Substitutions in a minibinder against a bacterial AIG2-like protein

The site posed a problem of mixed chemistry. Small and hydrophobic side chains on the target's strands lay among arginines, so a binder had to cover nonpolar surface while accommodating positive charge and exposed backbone. The target was a bacterial gamma-glutamylcyclotransferase AIG2-like domain-containing protein, and the binder a 65-residue helical miniprotein. All structures and outcomes here were computed by a prediction model, and real binding may differ.

Target sequence: MLRPRPLFAYGTLQPGLAPAAIAALAARLRSAGEGRVRGVLYDLGPYPGVVLDPEAETWVFGTVLAVPDDSLLGELDRYEGPEFHRTETEALLTSGARLRCWIYEFRGNLRGAKIVVSGKWDGPLL

Starting binder: SEAKKLAKYYIEKSEEALKIFPDQKKLSQQLIALKLVLEQEESTDEDLIKAANYSKEILEEIYNQ

Predicted starting complex, target first:
Amino acid sequence: MLRPRPLFAYGTLQPGLAPAAIAALAARLRSAGEGRVRGVLYDLGPYPGVVLDPEAETWVFGTVLAVPDDSLLGELDRYEGPEFHRTETEALLTSGARLRCWIYEFRGNLRGAKIVVSGKWDGPLL
Amino acid sequence: SEAKKLAKYYIEKSEEALKIFPDQKKLSQQLIALKLVLEQEESTDEDLIKAANYSKEILEEIYNQ
Repeated sequence: MLRPRPLFAYGTLQPGLAPAAIAALAARLRSAGEGRVRGVLYDLGPYPGVVLDPEAETWVFGTVLAVPDDSLLGELDRYEGPEFHRTETEALLTSGARLRCWIYEFRGNLRGAKIVVSGKWDGPLL
Repeated sequence: SEAKKLAKYYIEKSEEALKIFPDQKKLSQQLIALKLVLEQEESTDEDLIKAANYSKEILEEIYNQ
């Protein structure tokens, strides 16, 4: 019985948004519908970052990804780098059910970063 | 729990229906998330009832296409 906690993806790991360098890794994650988390989404240039806030009036939208095994999480940790921390969050699904997920929360410097007001990242501007 | 049994019932019925009507990619993906809700120990009865109701809607949508 496989029970890895799923991943909530709001940035480059979303279907259709993964750069070629991680396409093989992203292909091992299965799309499991859409959801949202409470927080603020920032445009960091080539990728976004989220800061979670359960009291935020704003939502960050994304895709739930089923994780096949824990070794994939280790590879994702390496890809995301030191400014992103894998933490737990509660995603609100389209059904209204809540799902406990991993998320990569940005813990780096936000100086000069702009808020993505829509809460939805559609890839880099270029 | 009763909520868990109800969610399991409709999720399984919807999975069976998708074997009969296989070109339902979005609905299949949504069922994956509902199955994860069913399996998590943190899921409350409220979560499970919502998963059950949504799975029932998925089942109805499959047969109305």

At the start, the binder's second helix lay across the target's strands, with Q29, I32 and A33 along target R30 to A32, and L36 and V37 around target L99. The following loop and third helix met target R5 and the stretch from T94 to R100. Each step altered the incumbent, the best design so far, and was judged against it.

The first step changed the binder by L34→E, Q40→E and E46→H, with no net effect on predicted binding. In the loop, Q40 had rested against target L99 and R100 and hydrogen-bonded to the R100 backbone, whereas E40 made no lasting contact. On the second helix, E34 gained a hydrogen bond to target S95, while H46 on the third stayed clear of the target. Gains and losses may have cancelled, and the starting design stayed.

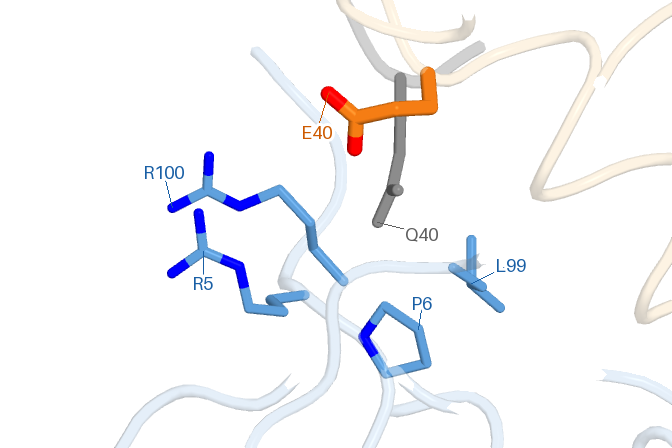
Binder Q40→E near target R5, P6, L99 and R100, with the old side chain gray, the new one orange and target residues blue. Here and below, any dashes link polar atoms that lie close in one sampled model; the description keeps to bonds found in a majority of the models.

With E2→Y, K5→E and Q29→N, modelled binding improved over the incumbent. Positions 2 and 5, on the first helix, had no steady target contact before or after. Q29 had touched target S31, and the shorter N29 touched A32 as well. A closer fit to the strand was a plausible reason, but no substitution was isolated. All three were carried forward.

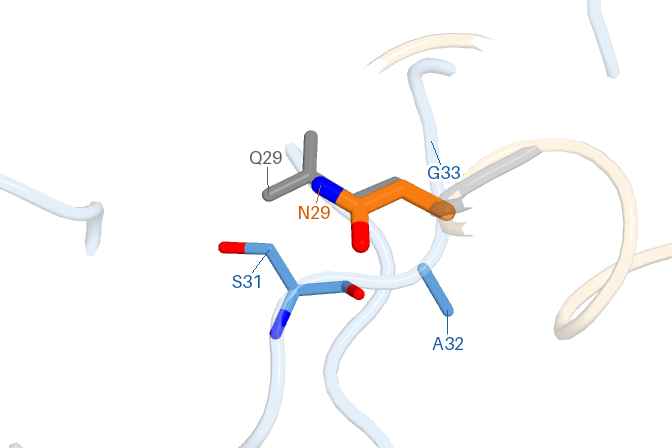
Binder Q29→N beside target S31, A32 and G33.

I62→V in the binder was expected to leave affinity intact. Neither side chain engaged the target from this position late in the third helix, and I62 was retained.

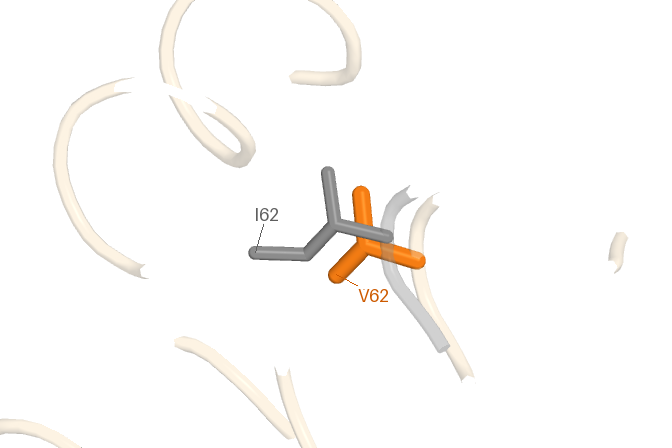
Binder I62→V, with no target residue near enough to draw.

The A33→E, K35→E and Q40→H mutant looked like a large step backward in the prediction. E35 replaced a like-charge approach to target R3 with a salt bridge, and E33 reached beyond target A32 to G33, L93 and the E34 backbone. H40, however, kept only target L99, losing the hydrogen bond to R100. Burying a carboxylate at 33 or putting a ring at 40 may have outweighed the new contacts. The variant was dropped.

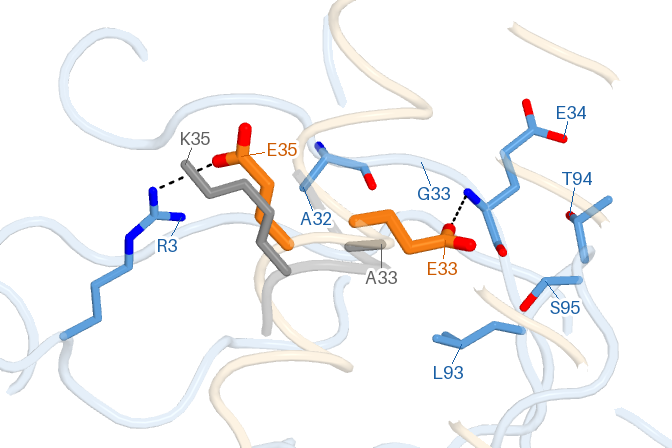
Binder A33→E and K35→E among target R3, A32, G33, E34 and L93.

Changing the binder by V37→A, Q40→N and E42→H made no net difference to computed binding. A37 only grazed target L99, where valine had covered A97 and L99, and H42 lost the salt bridge to target R5. N40, still an amide, hydrogen-bonded to the backbone of target P4 and R100, which may have compensated. The incumbent stayed.

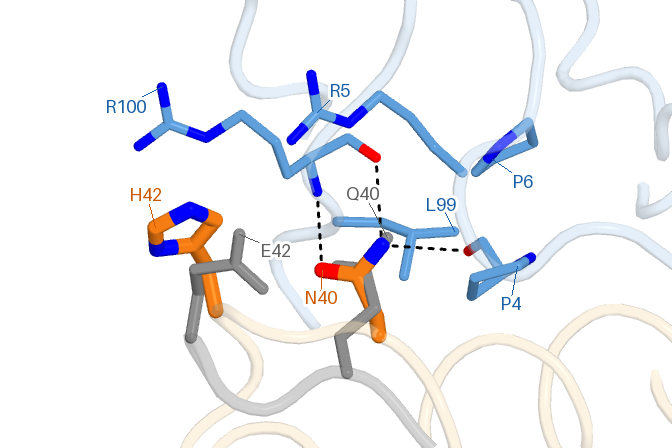
Binder Q40→N and E42→H near target P4, R5, L99 and R100.

With Q40→Y, predicted binding deteriorated sharply. Tyrosine still lay against target L99 but gave up both the packing and the backbone hydrogen bond at R100. Since the E40 variant had lost these too without an overall penalty, the missing bond was probably not the whole explanation, and a rigid ring may have fitted poorly here. Q40 was kept.

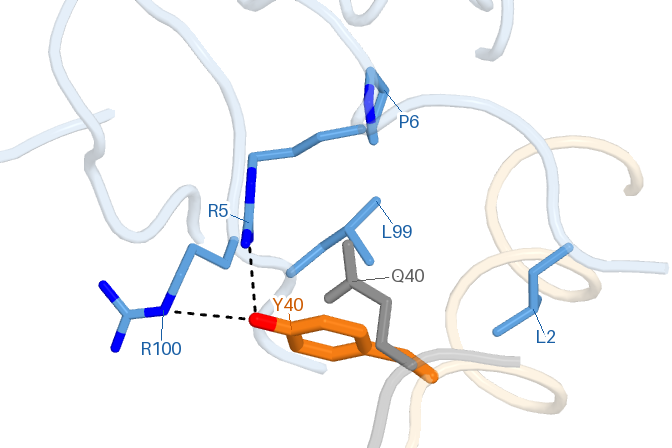
Binder Q40→Y near target R5, P6, L99 and R100.

A33→V, K35→E and Y54→K together were expected to leave affinity about where it was. V33 sat on target A32 as alanine had, and E35 again paired with target R3. On the third helix, K54 kept target S95 but lost the tyrosine's contact with T94. None was adopted, though the result suggested that E35 alone had not caused the earlier large loss.

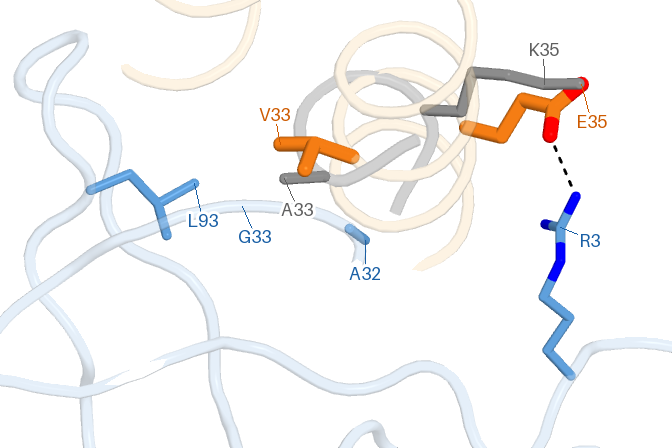
Binder A33→V and K35→E near target R3, A32, G33 and L93.

The V37→F, E42→I and T44→D mutant looked like a setback in the model. F37 lay on target A97 and R98 instead of A97 and L99, and binder L36 also lost L99. I42 could not form the salt bridge to target R5, although D44 turned a hydrogen bond with target R98 into a salt bridge. Poorer coverage of L99 may have contributed, and the set was discarded.

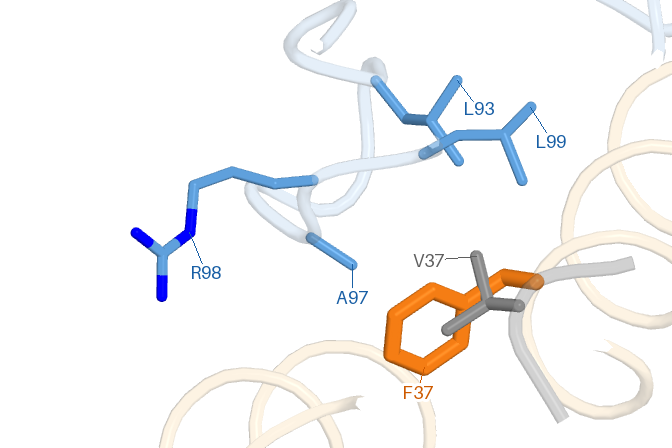
Binder V37→F beside target L93, A97, R98 and L99.

The binder was next changed by V37→M, E42→D and K50→P, and a large predicted impairment followed. M37 preserved valine's contacts, but the shorter D42 lost target R5 and scarcely reached R100. P50 kept target G96 and lost A97. Proline lacks the backbone NH that a helix needs, so it may have distorted the third helix, though its share could not be separated. The incumbent was unchanged.

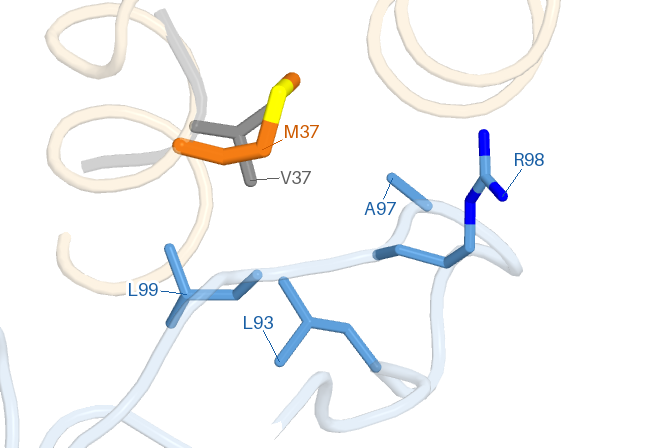
Binder V37→M beside target L93, A97, R98 and L99.

With L36→K, E39→Y and A51→N, modelled binding fell far below the incumbent's. No reliable bound arrangement emerged, so new contacts could not be read. L36 had nestled against target P6 and L99, E39 had paired with target R3, and A51 had only brushed target A97. Putting a positive charge on a nonpolar patch while removing an acid beside an arginine was a plausible cause. Nothing was kept.

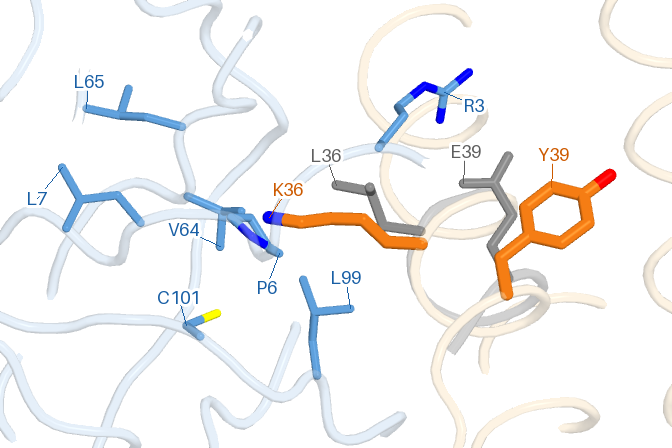
Binder L36→K and E39→Y, with the variant laid onto the earlier design's pose, near target R3, P6, V64 and L99.

E39→L, E42→A and E46→G in the binder were expected to lower affinity greatly. The binder moved to a different pose, in which none of the new residues held the target. E39 and E42 had formed salt bridges with target R3 and R5, whereas E46 had no steady partner. The variant that lost both bridges through N40 and H42 had been tolerated, so stripping three acids at once, or loosening a helix with glycine, may have mattered more. It was set aside.

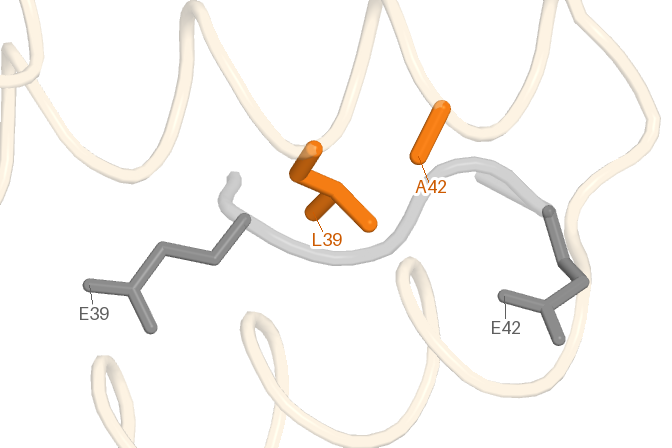
Binder E42→A and E39→L, with the old binder laid onto the new pose and no target residue near enough to draw.

The L36→F, V37→A and D47→P mutant looked far weaker in the prediction. The model could not place it with confidence. Besides altering both side chains that covered target L99, it removed D47, which had hydrogen-bonded to the target R98 backbone and formed salt bridges with R98 and R100. A37 had been tolerated before, so suspicion fell on the ring at 36 and the proline in the third helix. None was carried forward.

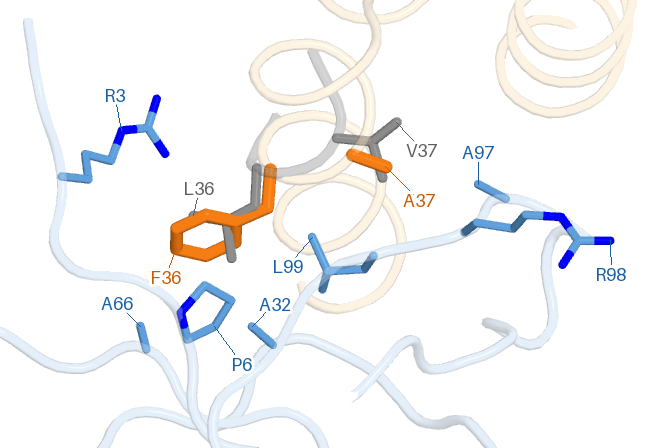
Binder L36→F and V37→A near target P6, A66, A97 and L99.

Changing the binder by L36→I, Q40→W and D47→L brought a severe computed impairment. Again there was no dependable pose to inspect. Tryptophan put another ring at 40, and leucine could supply neither the charge nor the hydrogen bond that D47 had offered target R98. Either could have explained the loss, and the incumbent stayed.

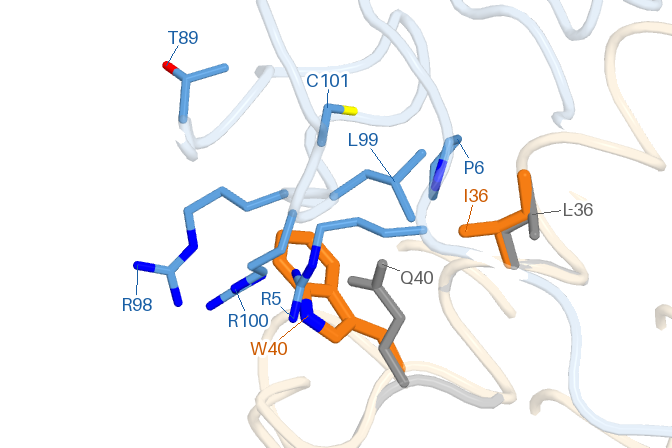
Binder Q40→W and L36→I, with the variant laid onto the earlier design's pose, near target R5, P6, L99 and R100.

With I20→K, predicted binding held steady. This first-helix position had no lasting contact with the target as either residue, which probably explained its tolerance of a charge. I20 remained.

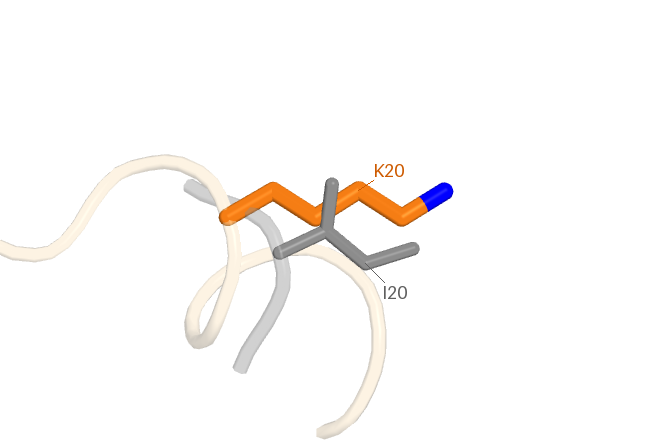
Binder I20→K, with no target residue close enough to be shown.

A51→E in the binder was expected to raise affinity. Alanine had barely reached target A97 from the third helix, whereas the longer glutamate hydrogen-bonded to target S95. Binder I32 lost target R30, and binder V37 lost target A97 and L99, yet the balance was favorable, presumably because a polar group now met a polar loop residue. This design became the incumbent.

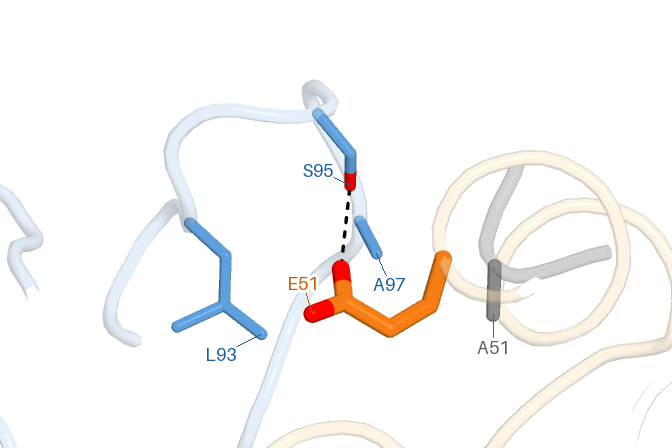
Binder A51→E near target L93, S95 and A97.

The L36→I mutant looked like a wash in the model. Isoleucine kept leucine's contacts with target P6 and L99 and added A66. The patch apparently accepted either aliphatic shape, which pointed toward W40 or L47 as the trouble in the earlier variant containing I36. L36 was retained.

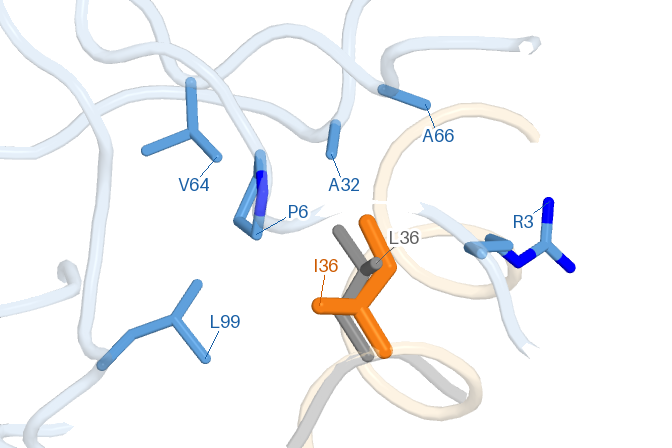
Binder L36→I among target P6, A32, V64, A66 and L99.

The binder was changed by N29→E, with no net effect on predicted binding. E29 kept target S31 and A32, added G33 and hydrogen-bonded to S31. The contacts did not explain why this brought no gain, and N29 stayed.

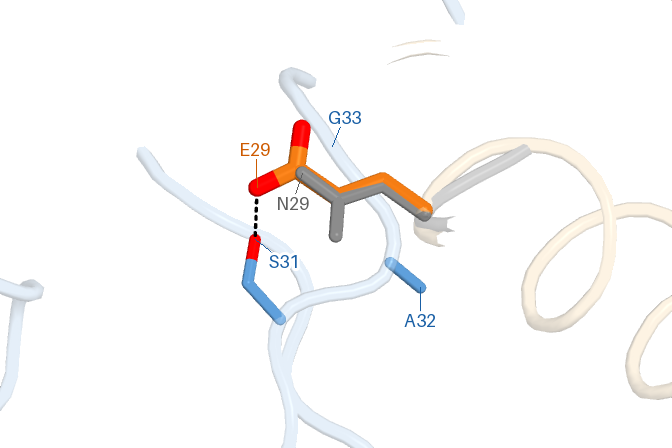
Binder N29→E beside target S31, A32 and G33.

With S43→T, computed binding stayed level with the incumbent's. Neither residue held the target from this loop position, and a new contact between binder L36 and target R3 made no evident difference. S43 was kept.

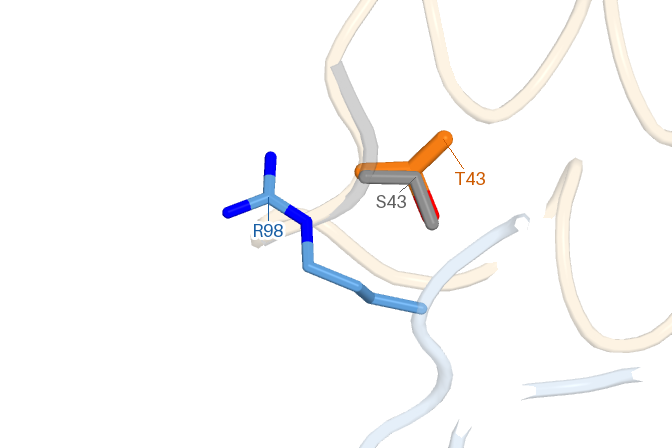
Binder S43→T near target R98.

I32→T, A33→E and E51→A in the binder were expected to lower affinity substantially. T32 still touched target A32, and E33 again reached target G33, L93 and the E34 backbone. Returning to A51 removed the hydrogen bond to target S95, and binder E39 lost target R3. The reversal undid an earlier gain, and both variants carrying E33 had now fared badly, perhaps because a carboxylate was costly to bury there. The set was dropped.

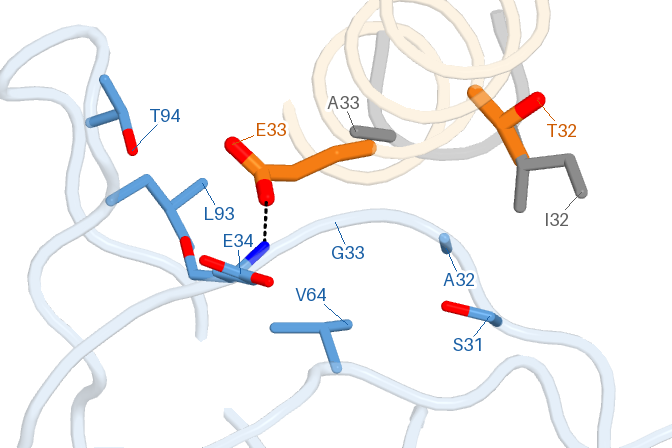
Binder A33→E and I32→T near target S31, A32, G33, E34 and L93.

The best design overall carried E2→Y, K5→E, Q29→N and A51→E. It was predicted to bind far better than the start, with a confidently modelled interface.

Final binder: SYAKELAKYYIEKSEEALKIFPDQKKLSNQLIALKLVLEQEESTDEDLIKEANYSKEILEEIYNQ

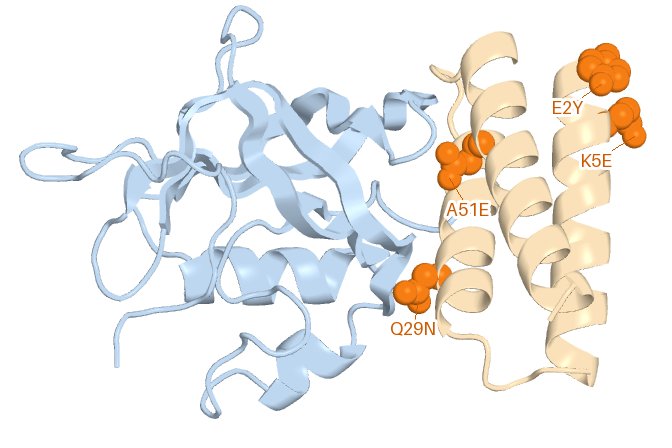
The whole final complex, with the target pale blue, the binder pale orange and side chains that differ from the start as orange spheres.

Taken together, the predictions favored a compact nonpolar center with polar and acidic edges. At the center, they favored leucine or isoleucine at binder position 36 against target P6 and L99, with I32 and a small nonpolar residue at 33 over target A32. Asparagine or glutamate served equally at 29, beside target S31. Position 40 suited an amide able to reach the target R100 backbone. Binder E39, E42 and D47 met target R3, R5 and R98, although the first two salt bridges could be lost in some settings. On the third helix, K50 and Y54 covered target T94 to A97, and glutamate at 51, reaching target S95, was the only substitution to improve predicted binding by itself.

The clearest thing to avoid was a ring at binder position 40. On weaker evidence, from combined substitutions, the predictions also disfavored glutamate at 33, lysine or phenylalanine at 36, loss of D47, proline in the third helix and removal of several interface-side acids at once.